# Design review of an antibody Fv against BarA

The target is the hybrid sensory histidine kinase BarA from Bythopirellula, possibly a single domain of it: MQVSQTLQPIYSVFGDNPNLAELVEIFVSELPQRVETLQSHAEVEDWESLSRVAHQLNGNASSYGFPQLSTLAARIEYACRGENSSDEILRSLDNFVEQCELVRAGAAA

The starting Fv, numbered sequentially along each chain: VH: EVQLQQSGAELVKPGASVKLSCTASGFTDTLVYMHWVKQRPEQGLEWIGRIDPELGITRYDPKFQGKATITADTSSNSAYLQVSSLTSEDTAVYYCARSKILKRFLEYWGQGTSVTVSS VL: DIQMTQTTSSLSASLGDRVTISCRASQDIVNQLNWYQQKPDGTVKLLIYYASKLQSGVPSRFSGSGSGTDYSLTISNLEQEDVATYFCQQGLWLPLTFGGGTKLEIK

Here is the predicted structure of the unmutated complex.
Amino acid sequence: MQVSQTLQPIYSVFGDNPNLAELVEIFVSELPQRVETLQSHAEVEDWESLSRVAHQLNGNASSYGFPQLSTLAARIEYACRGENSSDEILRSLDNFVEQCELVRAGAAA
Amino acid sequence: EVQLQQSGAELVKPGASVKLSCTASGFTDTLVYMHWVKQRPEQGLEWIGRIDPELGITRYDPKFQGKATITADTSSNSAYLQVSSLTSEDTAVYYCARSKILKRFLEYWGQGTSVTVSS
Amino acid sequence: DIQMTQTTSSLSASLGDRVTISCRASQDIVNQLNWYQQKPDGTVKLLIYYASKLQSGVPSRFSGSGSGTDYSLTISNLEQEDVATYFCQQGLWLPLTFGGGTKLEIK
């Protein structure tokens, strides 16, 4: 649907909660490695492992207040478990990776 | 056998716009991005943005948002870069390049198109 | 944005030498580091992707290494055709960003 995206930073829905700030920062700092892990599994077409990492990310994203990432991770899981083509899996992963690039620790201004 | 062929050099006046083309041949995959990269004289490479030619979805470096417009035409296997409101800062060689989706390396490059904005 | 730094802007070496070109990222890029060769005529080719993987058709005298923030391109047994400018590029996150380039000349 979109021809051009104006992409806004994504902050945790718990951004104003000082008790969770450190855990959110850790989650955000670990995202690049988790994304690389997903991509590595996709590269060798290990859909079972891809689904397991996506499942973990679904739970962690929800726990640390990133529901949009949780939803996208769930779509990766669903694509991997179905009889979907690798094309659908790869596009769902690409969408997830692009949204991860917008994620920020802290709170929206 | 695969090739990205770019349009010819352009000499343009300040304030005008220019539209550059990049035509792909010999490729069989469709899960790809077409990218545009700018190189000013004696400077490094700057990524402008990319397009998914099948879906028409674009992503830009914020520095080029509003300055550059990337489009594609699947019937001609072509991608386009339009640069508007030209100034001397836009004098550069512009490359198109191709990647697979999820791959963040530019596997194939066009030959480059020189754009000169006359003062 | 992730900044990519190539501190050596030009390098002169003799035929047959082993040369190493360095690249540093402003943050851990998890081996999402690529190397390109730009010949004097402007032609650009991918040499190395994902830090160390050799692109098809690239001579084996090219190799890449590194991790985290520090990466290197090594050319063993330097040949005349290797006269070029070499750029690193991070692919972890958009926008894609390039190092400033290292121009290699033969003395």

All structures and outcomes here are computed predictions, with no measured affinity behind them.

## Round 1: VL Lys53 to Arg and VL Leu94 to Phe

Predicted affinity holds about level with these two changes, and the starting design remains the incumbent. VL Arg53 forms a salt bridge with target Glu43, which the lysine only grazed. VL Phe94 repeats the leucine's packing and backbone hydrogen bond with target Glu101, while VH Arg59 loses contact with target Leu7. The gain and loss may offset each other.

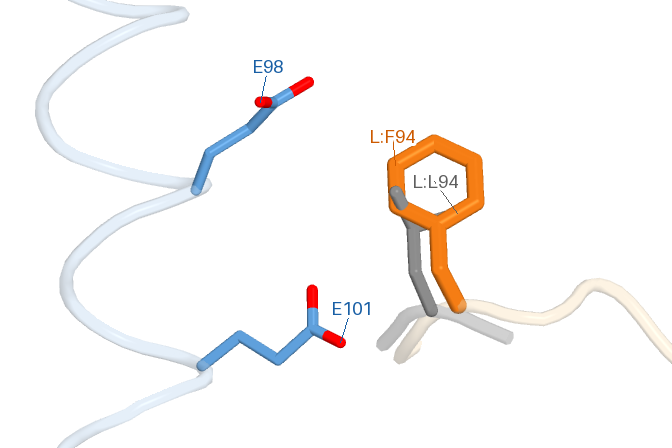
VL Leu94 (gray) to Phe (orange), with target Glu98 and Glu101 in blue. Only one of the repeated predictions is pictured each time, with dashes for its possible hydrogen bonds; the text goes by what most predictions agree on, which may be fewer bonds.

## Round 2: VL Trp93 to Lys

Lysine at VL 93 lowers predicted affinity and is dropped. The tryptophan lies against target Pro32 and Glu101, whereas the lysine keeps only Glu101 and brings a positive charge near target Arg104. VH Arg59 also loses its salt bridge to target Glu101. Repulsion and lost contacts probably outweigh new bonds from VH to target Asp94.

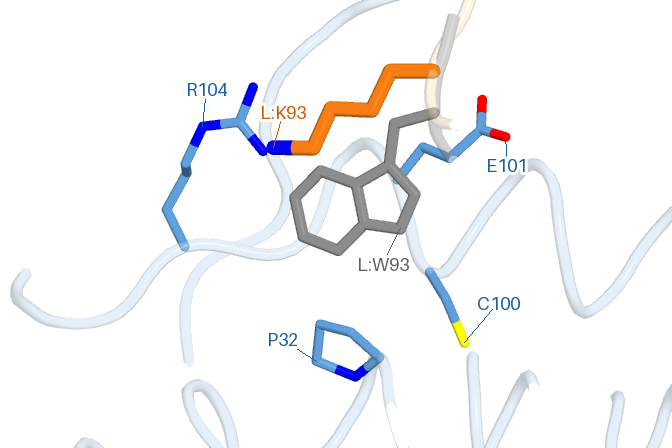
VL Trp93 to Lys, with target Pro32, Cys100, Glu101 and Arg104.

## Round 3: VH Tyr33 to Phe and VL Leu92 to Val

Predicted affinity falls sharply for this pair, so the incumbent stays. VH Tyr33 had packed against and hydrogen-bonded to target Asp94, and VL Leu92 had rested on target Pro32. The variant cannot be placed reliably on the target, leaving its contacts unknown. Loss of the tyrosine hydroxyl is a plausible cause, but the two changes are not separated here.

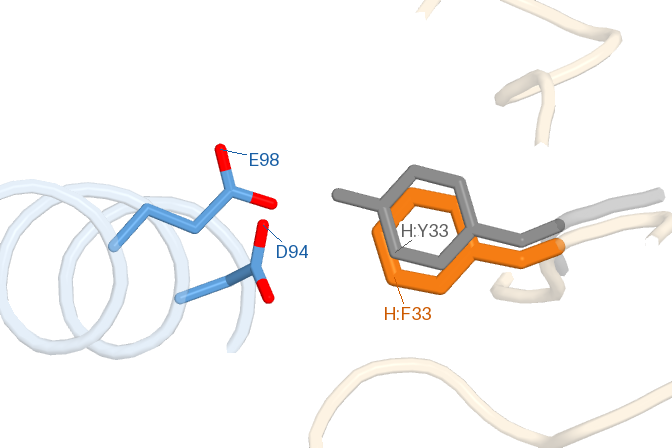
VH Tyr33 to Phe, with target Asp94 and Glu98.

## Round 4: VH Asp52 to Asn

Neutralizing VH Asp52 leaves predicted affinity essentially unchanged, and the aspartate stays. Its salt bridge to target Arg91 disappears, as does packing on that arginine by VH Leu55 and Ile101. VH Glu54 forms a bridge to it instead, which suggests that a neighboring acid can compensate.

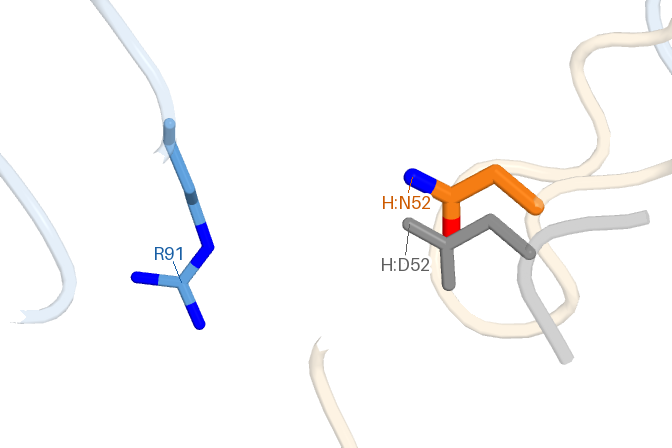
VH Asp52 to Asn, beside target Arg91.

## Round 5: VH Leu102 to Gly and VL Trp93 to His

Together these changes bring a steep fall in predicted affinity, and neither is kept. In the incumbent, VH Leu102 sits against Leu90, Leu93 and Asp94 on a target helix, and VL Trp93 covers target Pro32 and Glu101. No dependable binding mode emerges for the variant. Both substitutions remove nonpolar surface, and glycine may also loosen CDR-H3, so either could be responsible.

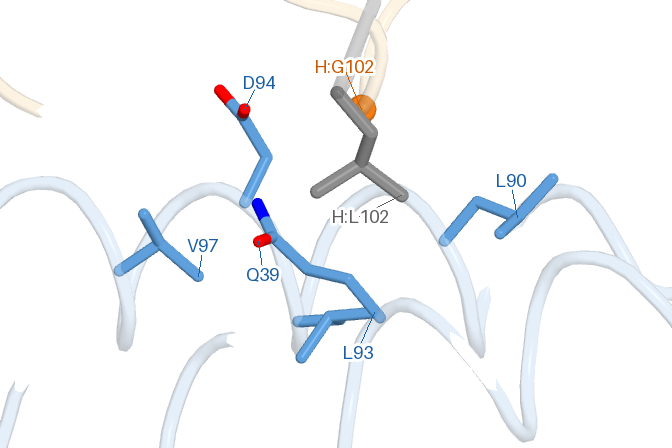
VH Leu102 to Gly, with target Gln39, Leu90, Leu93, Asp94 and Val97.

## Round 6: VH Thr58 to Ala

Predicted affinity rises with alanine at VH 58, and this variant becomes the incumbent. The threonine had bonded to the backbone of target Val3 through both its main chain and its hydroxyl. Alanine keeps the main-chain bond alone. The hydroxyl thus appears dispensable for pairing with this target strand, though the contacts do not explain why removing it helps.

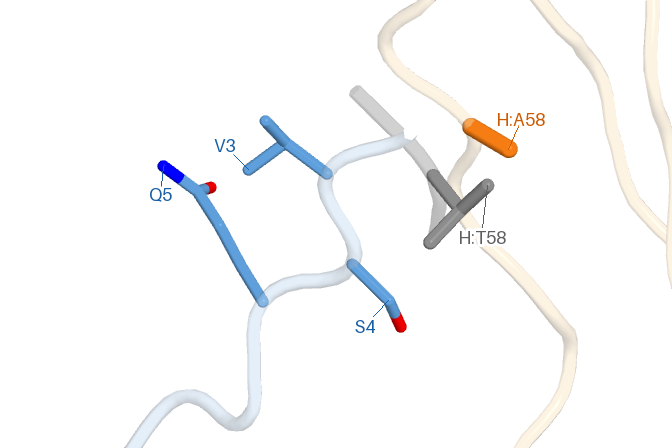
VH Thr58 to Ala, alongside target Val3, Ser4 and Gln5.

## Round 7: VH Leu102 to Ile and VL Leu96 to Pro

This pair raises predicted affinity, and both changes enter the incumbent. VH Ile102 retains packing on target Leu93 and Asp94 and a backbone hydrogen bond to Gln39, but gives up Leu90. VL 96 has no stable target contact as either leucine or proline.

The gains lie along the target's N-terminal segment. VH Trp47 meets target Leu7, VH Arg59 lies against target Gln5, and VH Tyr60 pairs its backbone with that glutamine. Meanwhile, VL Val30 and Trp93 lose some packing. The Fv may be settling into a position that extends the strand pairing, but neither change can take the credit alone.

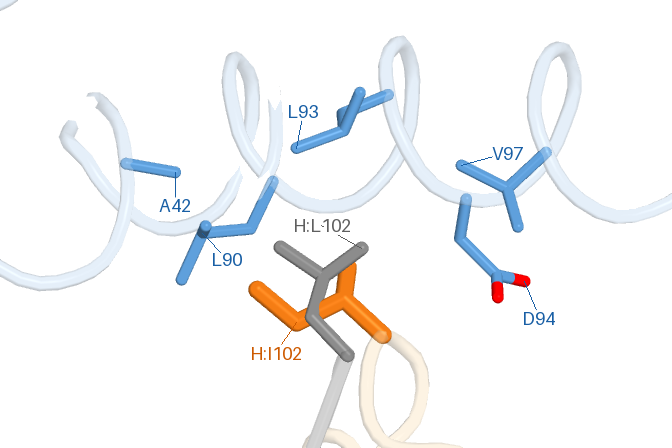
VH Leu102 to Ile, with target Ala42, Leu90, Leu93, Asp94 and Val97.

## Round 8: VL Gly91 to Arg and VL Leu92 to Val

These changes make little difference to predicted affinity and are not carried forward. VL Arg91, like the glycine, only brushes target Glu101, and VL Val92 preserves the contact with target Pro32. Tolerance of valine here points toward VH Tyr33 to Phe as the damaging change in round 3, although the backgrounds differ.

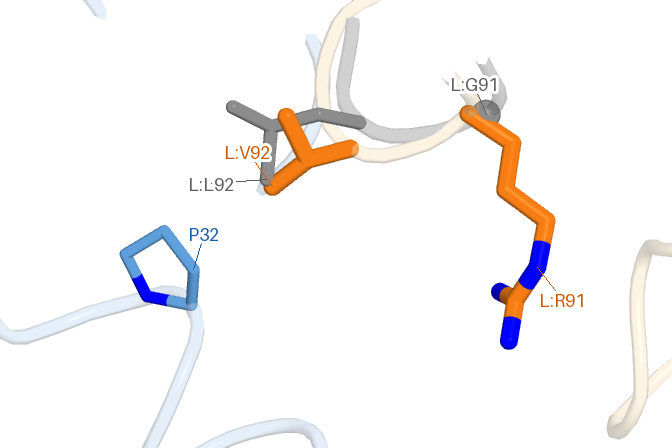
VL Gly91 to Arg and VL Leu92 to Val, with target Pro32.

## Round 9: VH Leu31 to Gln

Glutamine at VH 31 causes a large fall in predicted affinity, and the incumbent stands. The leucine spans Asp87, Leu90 and Arg91 on the target helix. Glutamine contacts only Asp87, adding a hydrogen bond to its backbone. That bond seems a poor exchange for nonpolar packing against a leucine and the aliphatic stem of an arginine.

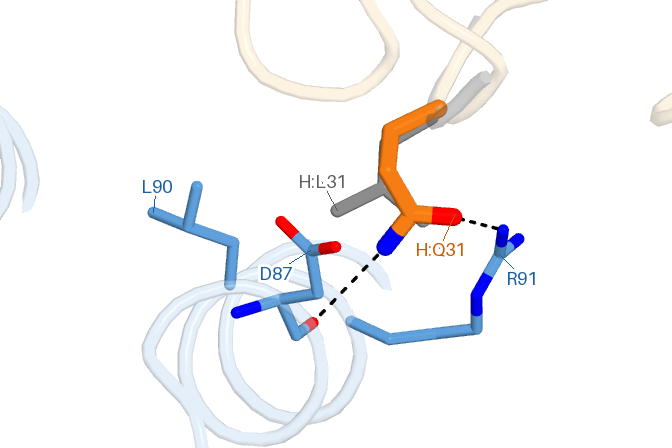
VH Leu31 to Gln, with target Asp87, Leu90 and Arg91.

## Round 10: VH Ile57 to Asp and VH Arg59 to Tyr

Predicted affinity falls, and both changes are set aside. VH Tyr59 reproduces the arginine's packing on target Gln5, Leu7 and Glu98, but the salt bridge to Glu98 becomes a hydrogen bond. VH 57 has only marginal contact with target Val3 in either form. Removing a positive charge and adding a negative one near an acidic helix is a likely cost, though the share of each is unknown.

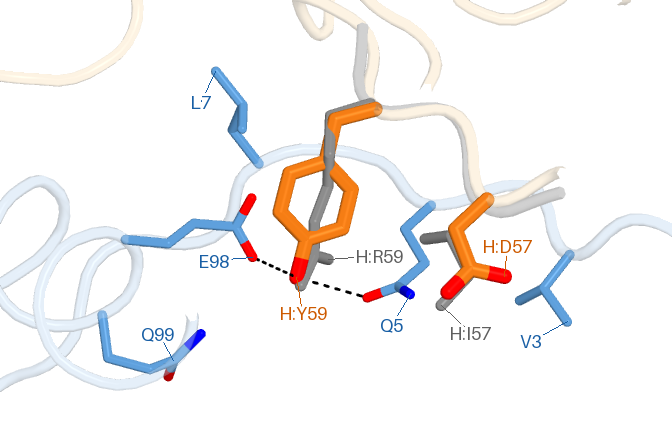
VH Ile57 to Asp and VH Arg59 to Tyr, with target Val3, Gln5, Leu7, Glu98 and Gln99.

## Round 11: VH Arg50 to Leu

With leucine at VH 50, predicted affinity falls far below that of the incumbent, which is retained. The arginine forms a salt bridge with target Glu98, while the shorter, uncharged leucine makes no lasting target contact. New packing elsewhere apparently cannot replace that charge pairing.

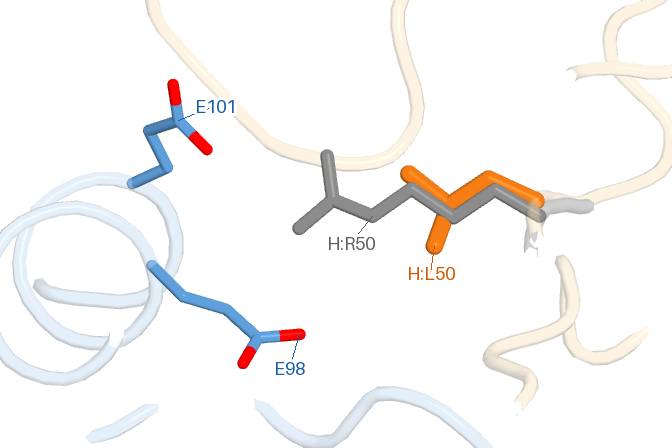
VH Arg50 to Leu, with target Glu98 and Glu101.

## Round 12: VL Leu94 to His

Histidine at VL 94 reduces predicted affinity, so leucine stays. Both side chains touch target Leu7 and Glu101, and histidine also reaches target Leu102. However, this position loses its backbone hydrogen bonds to target Glu101 and Arg104. VH Trp47 also leaves target Leu7, and VH Tyr60 unpairs from target Gln5. The polar ring may disturb the alignment of both chains.

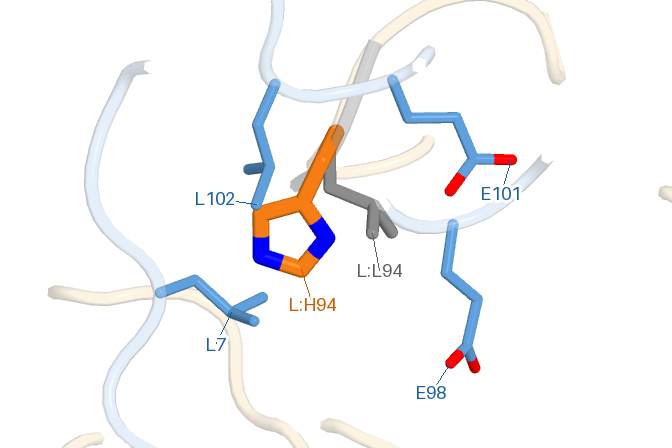
VL Leu94 to His, with target Leu7, Glu98, Glu101 and Leu102.

## Round 13: VH Glu54 to Gln

Predicted affinity is about the same with glutamine at VH 54, and the incumbent is unchanged. The salt bridge to target Arg91 becomes a hydrogen bond. As in round 4, this arginine seems able to spare one of its two acidic neighbors.

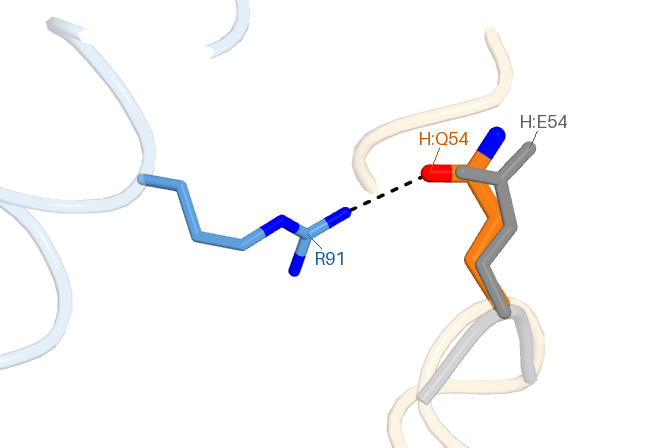
VH Glu54 to Gln, beside target Arg91.

## Round 14: VL Pro95 to Tyr

A fall in predicted affinity follows this change, which is discarded. The proline rests on target Leu7, whereas the tyrosine merely skims target Glu101. VH Trp47 also loses target Leu7, and VH Ala58 loses its backbone bond with target Gln5. Despite new VL contacts, the bulkier residue appears to unsettle the fit along the target's N-terminal segment.

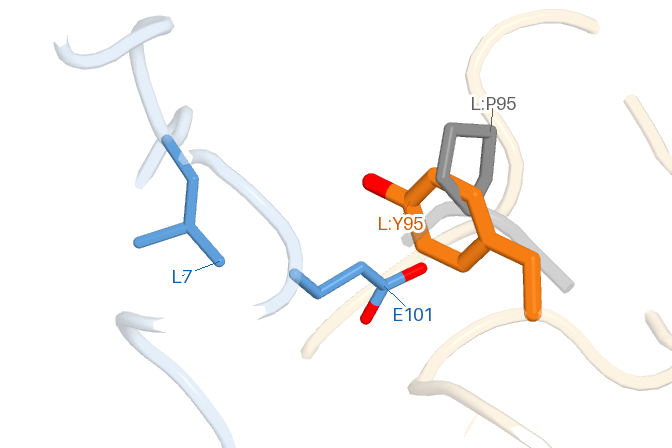
VL Pro95 to Tyr, with target Leu7 and Glu101.

## Round 15: VH Glu54 to Asp and VL Pro96 to Trp

Predicted affinity falls heavily with this pair, leaving the incumbent in place. VH Asp54 keeps the salt bridge to target Arg91, and VL Trp96 gains a hydrogen bond to target Glu101. Yet VH Tyr60 loses its backbone pairing with target Gln5 and Leu7, and VH Trp47 comes off that leucine. Since the salt bridge survives, the tryptophan's bulk is the likelier cause, though it is not tested alone.

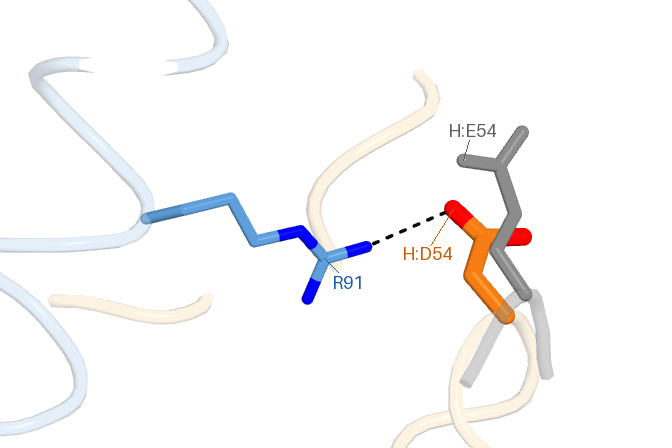
VH Glu54 to Asp, beside target Arg91.

## Round 16: VH Leu55 to Lys and VH Ile102 to Leu

Predicted affinity rises, and the variant carrying both changes becomes the incumbent. The restored VH Leu102 adds target Leu90 and Val97 to its packing on Leu93 and Asp94, and its backbone hydrogen bond moves from target Gln39 to Asp94. VH Lys55 lies against target Arg91 as the leucine did, now with like charges close together. Elsewhere, VH Pro62 gains contact with target Leu7. Fuller packing at VH 102 is the more natural explanation, but the lysine's effect is not isolated.

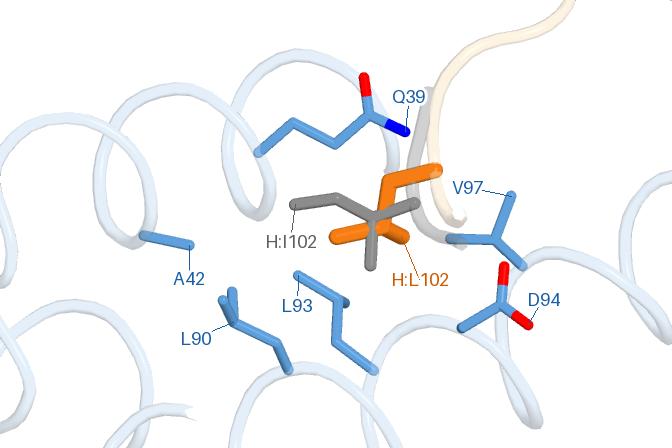
VH Ile102 to Leu, with target Gln39, Ala42, Leu90, Leu93, Asp94 and Val97.

## The design with VH Leu55 to Lys, VH Thr58 to Ala and VL Leu96 to Pro

The round 16 variant is the best overall, with a confidently modelled interface and predicted affinity far above the start: VH: EVQLQQSGAELVKPGASVKLSCTASGFTDTLVYMHWVKQRPEQGLEWIGRIDPEKGIARYDPKFQGKATITADTSSNSAYLQVSSLTSEDTAVYYCARSKILKRFLEYWGQGTSVTVSS VL: DIQMTQTTSSLSASLGDRVTISCRASQDIVNQLNWYQQKPDGTVKLLIYYASKLQSGVPSRFSGSGSGTDYSLTISNLEQEDVATYFCQQGLWLPPTFGGGTKLEIK

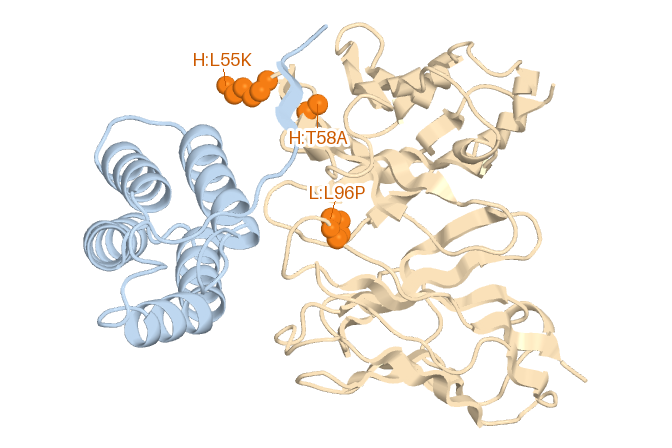
The final complex, with the target in pale blue, the Fv in pale orange and side chains that differ from the start as orange spheres.

## What the predictions favor against BarA

On the target helix, the predictions favor aliphatic side chains around Leu90, Leu93 and Val97, supplied by VH Leu31, Ile101 and Leu102. The clearest evidence is at VH 31, where polar glutamine is very costly. The helix's acids, Asp94, Glu98 and Glu101, suit positive charges and hydrogen-bond donors. VH Arg50 has the strongest support, while the case for VH Tyr33 and Arg59 rests on paired changes. Around target Arg91 there is more freedom, since either VH Asp52 or Glu54 can be neutralized singly.

Along target Val3 to Leu7, the models favor backbone pairing with VH 56, 58 and 60, with alanine preferred to threonine at 58. Target Leu7 is enclosed by nonpolar residues including VH Trp47, VH Pro62, VL Leu94 and VL Pro95. Variants that pull VH Trp47 away and weaken the pairing lose predicted affinity even as they gain contacts elsewhere.

The predictions therefore argue against histidine at VL 94, tyrosine at VL 95 and probably tryptophan at VL 96. They also disfavor lysine at VL 93 near target Arg104, removing the positive charges that face target Glu98, and thinning the nonpolar cover on the helix.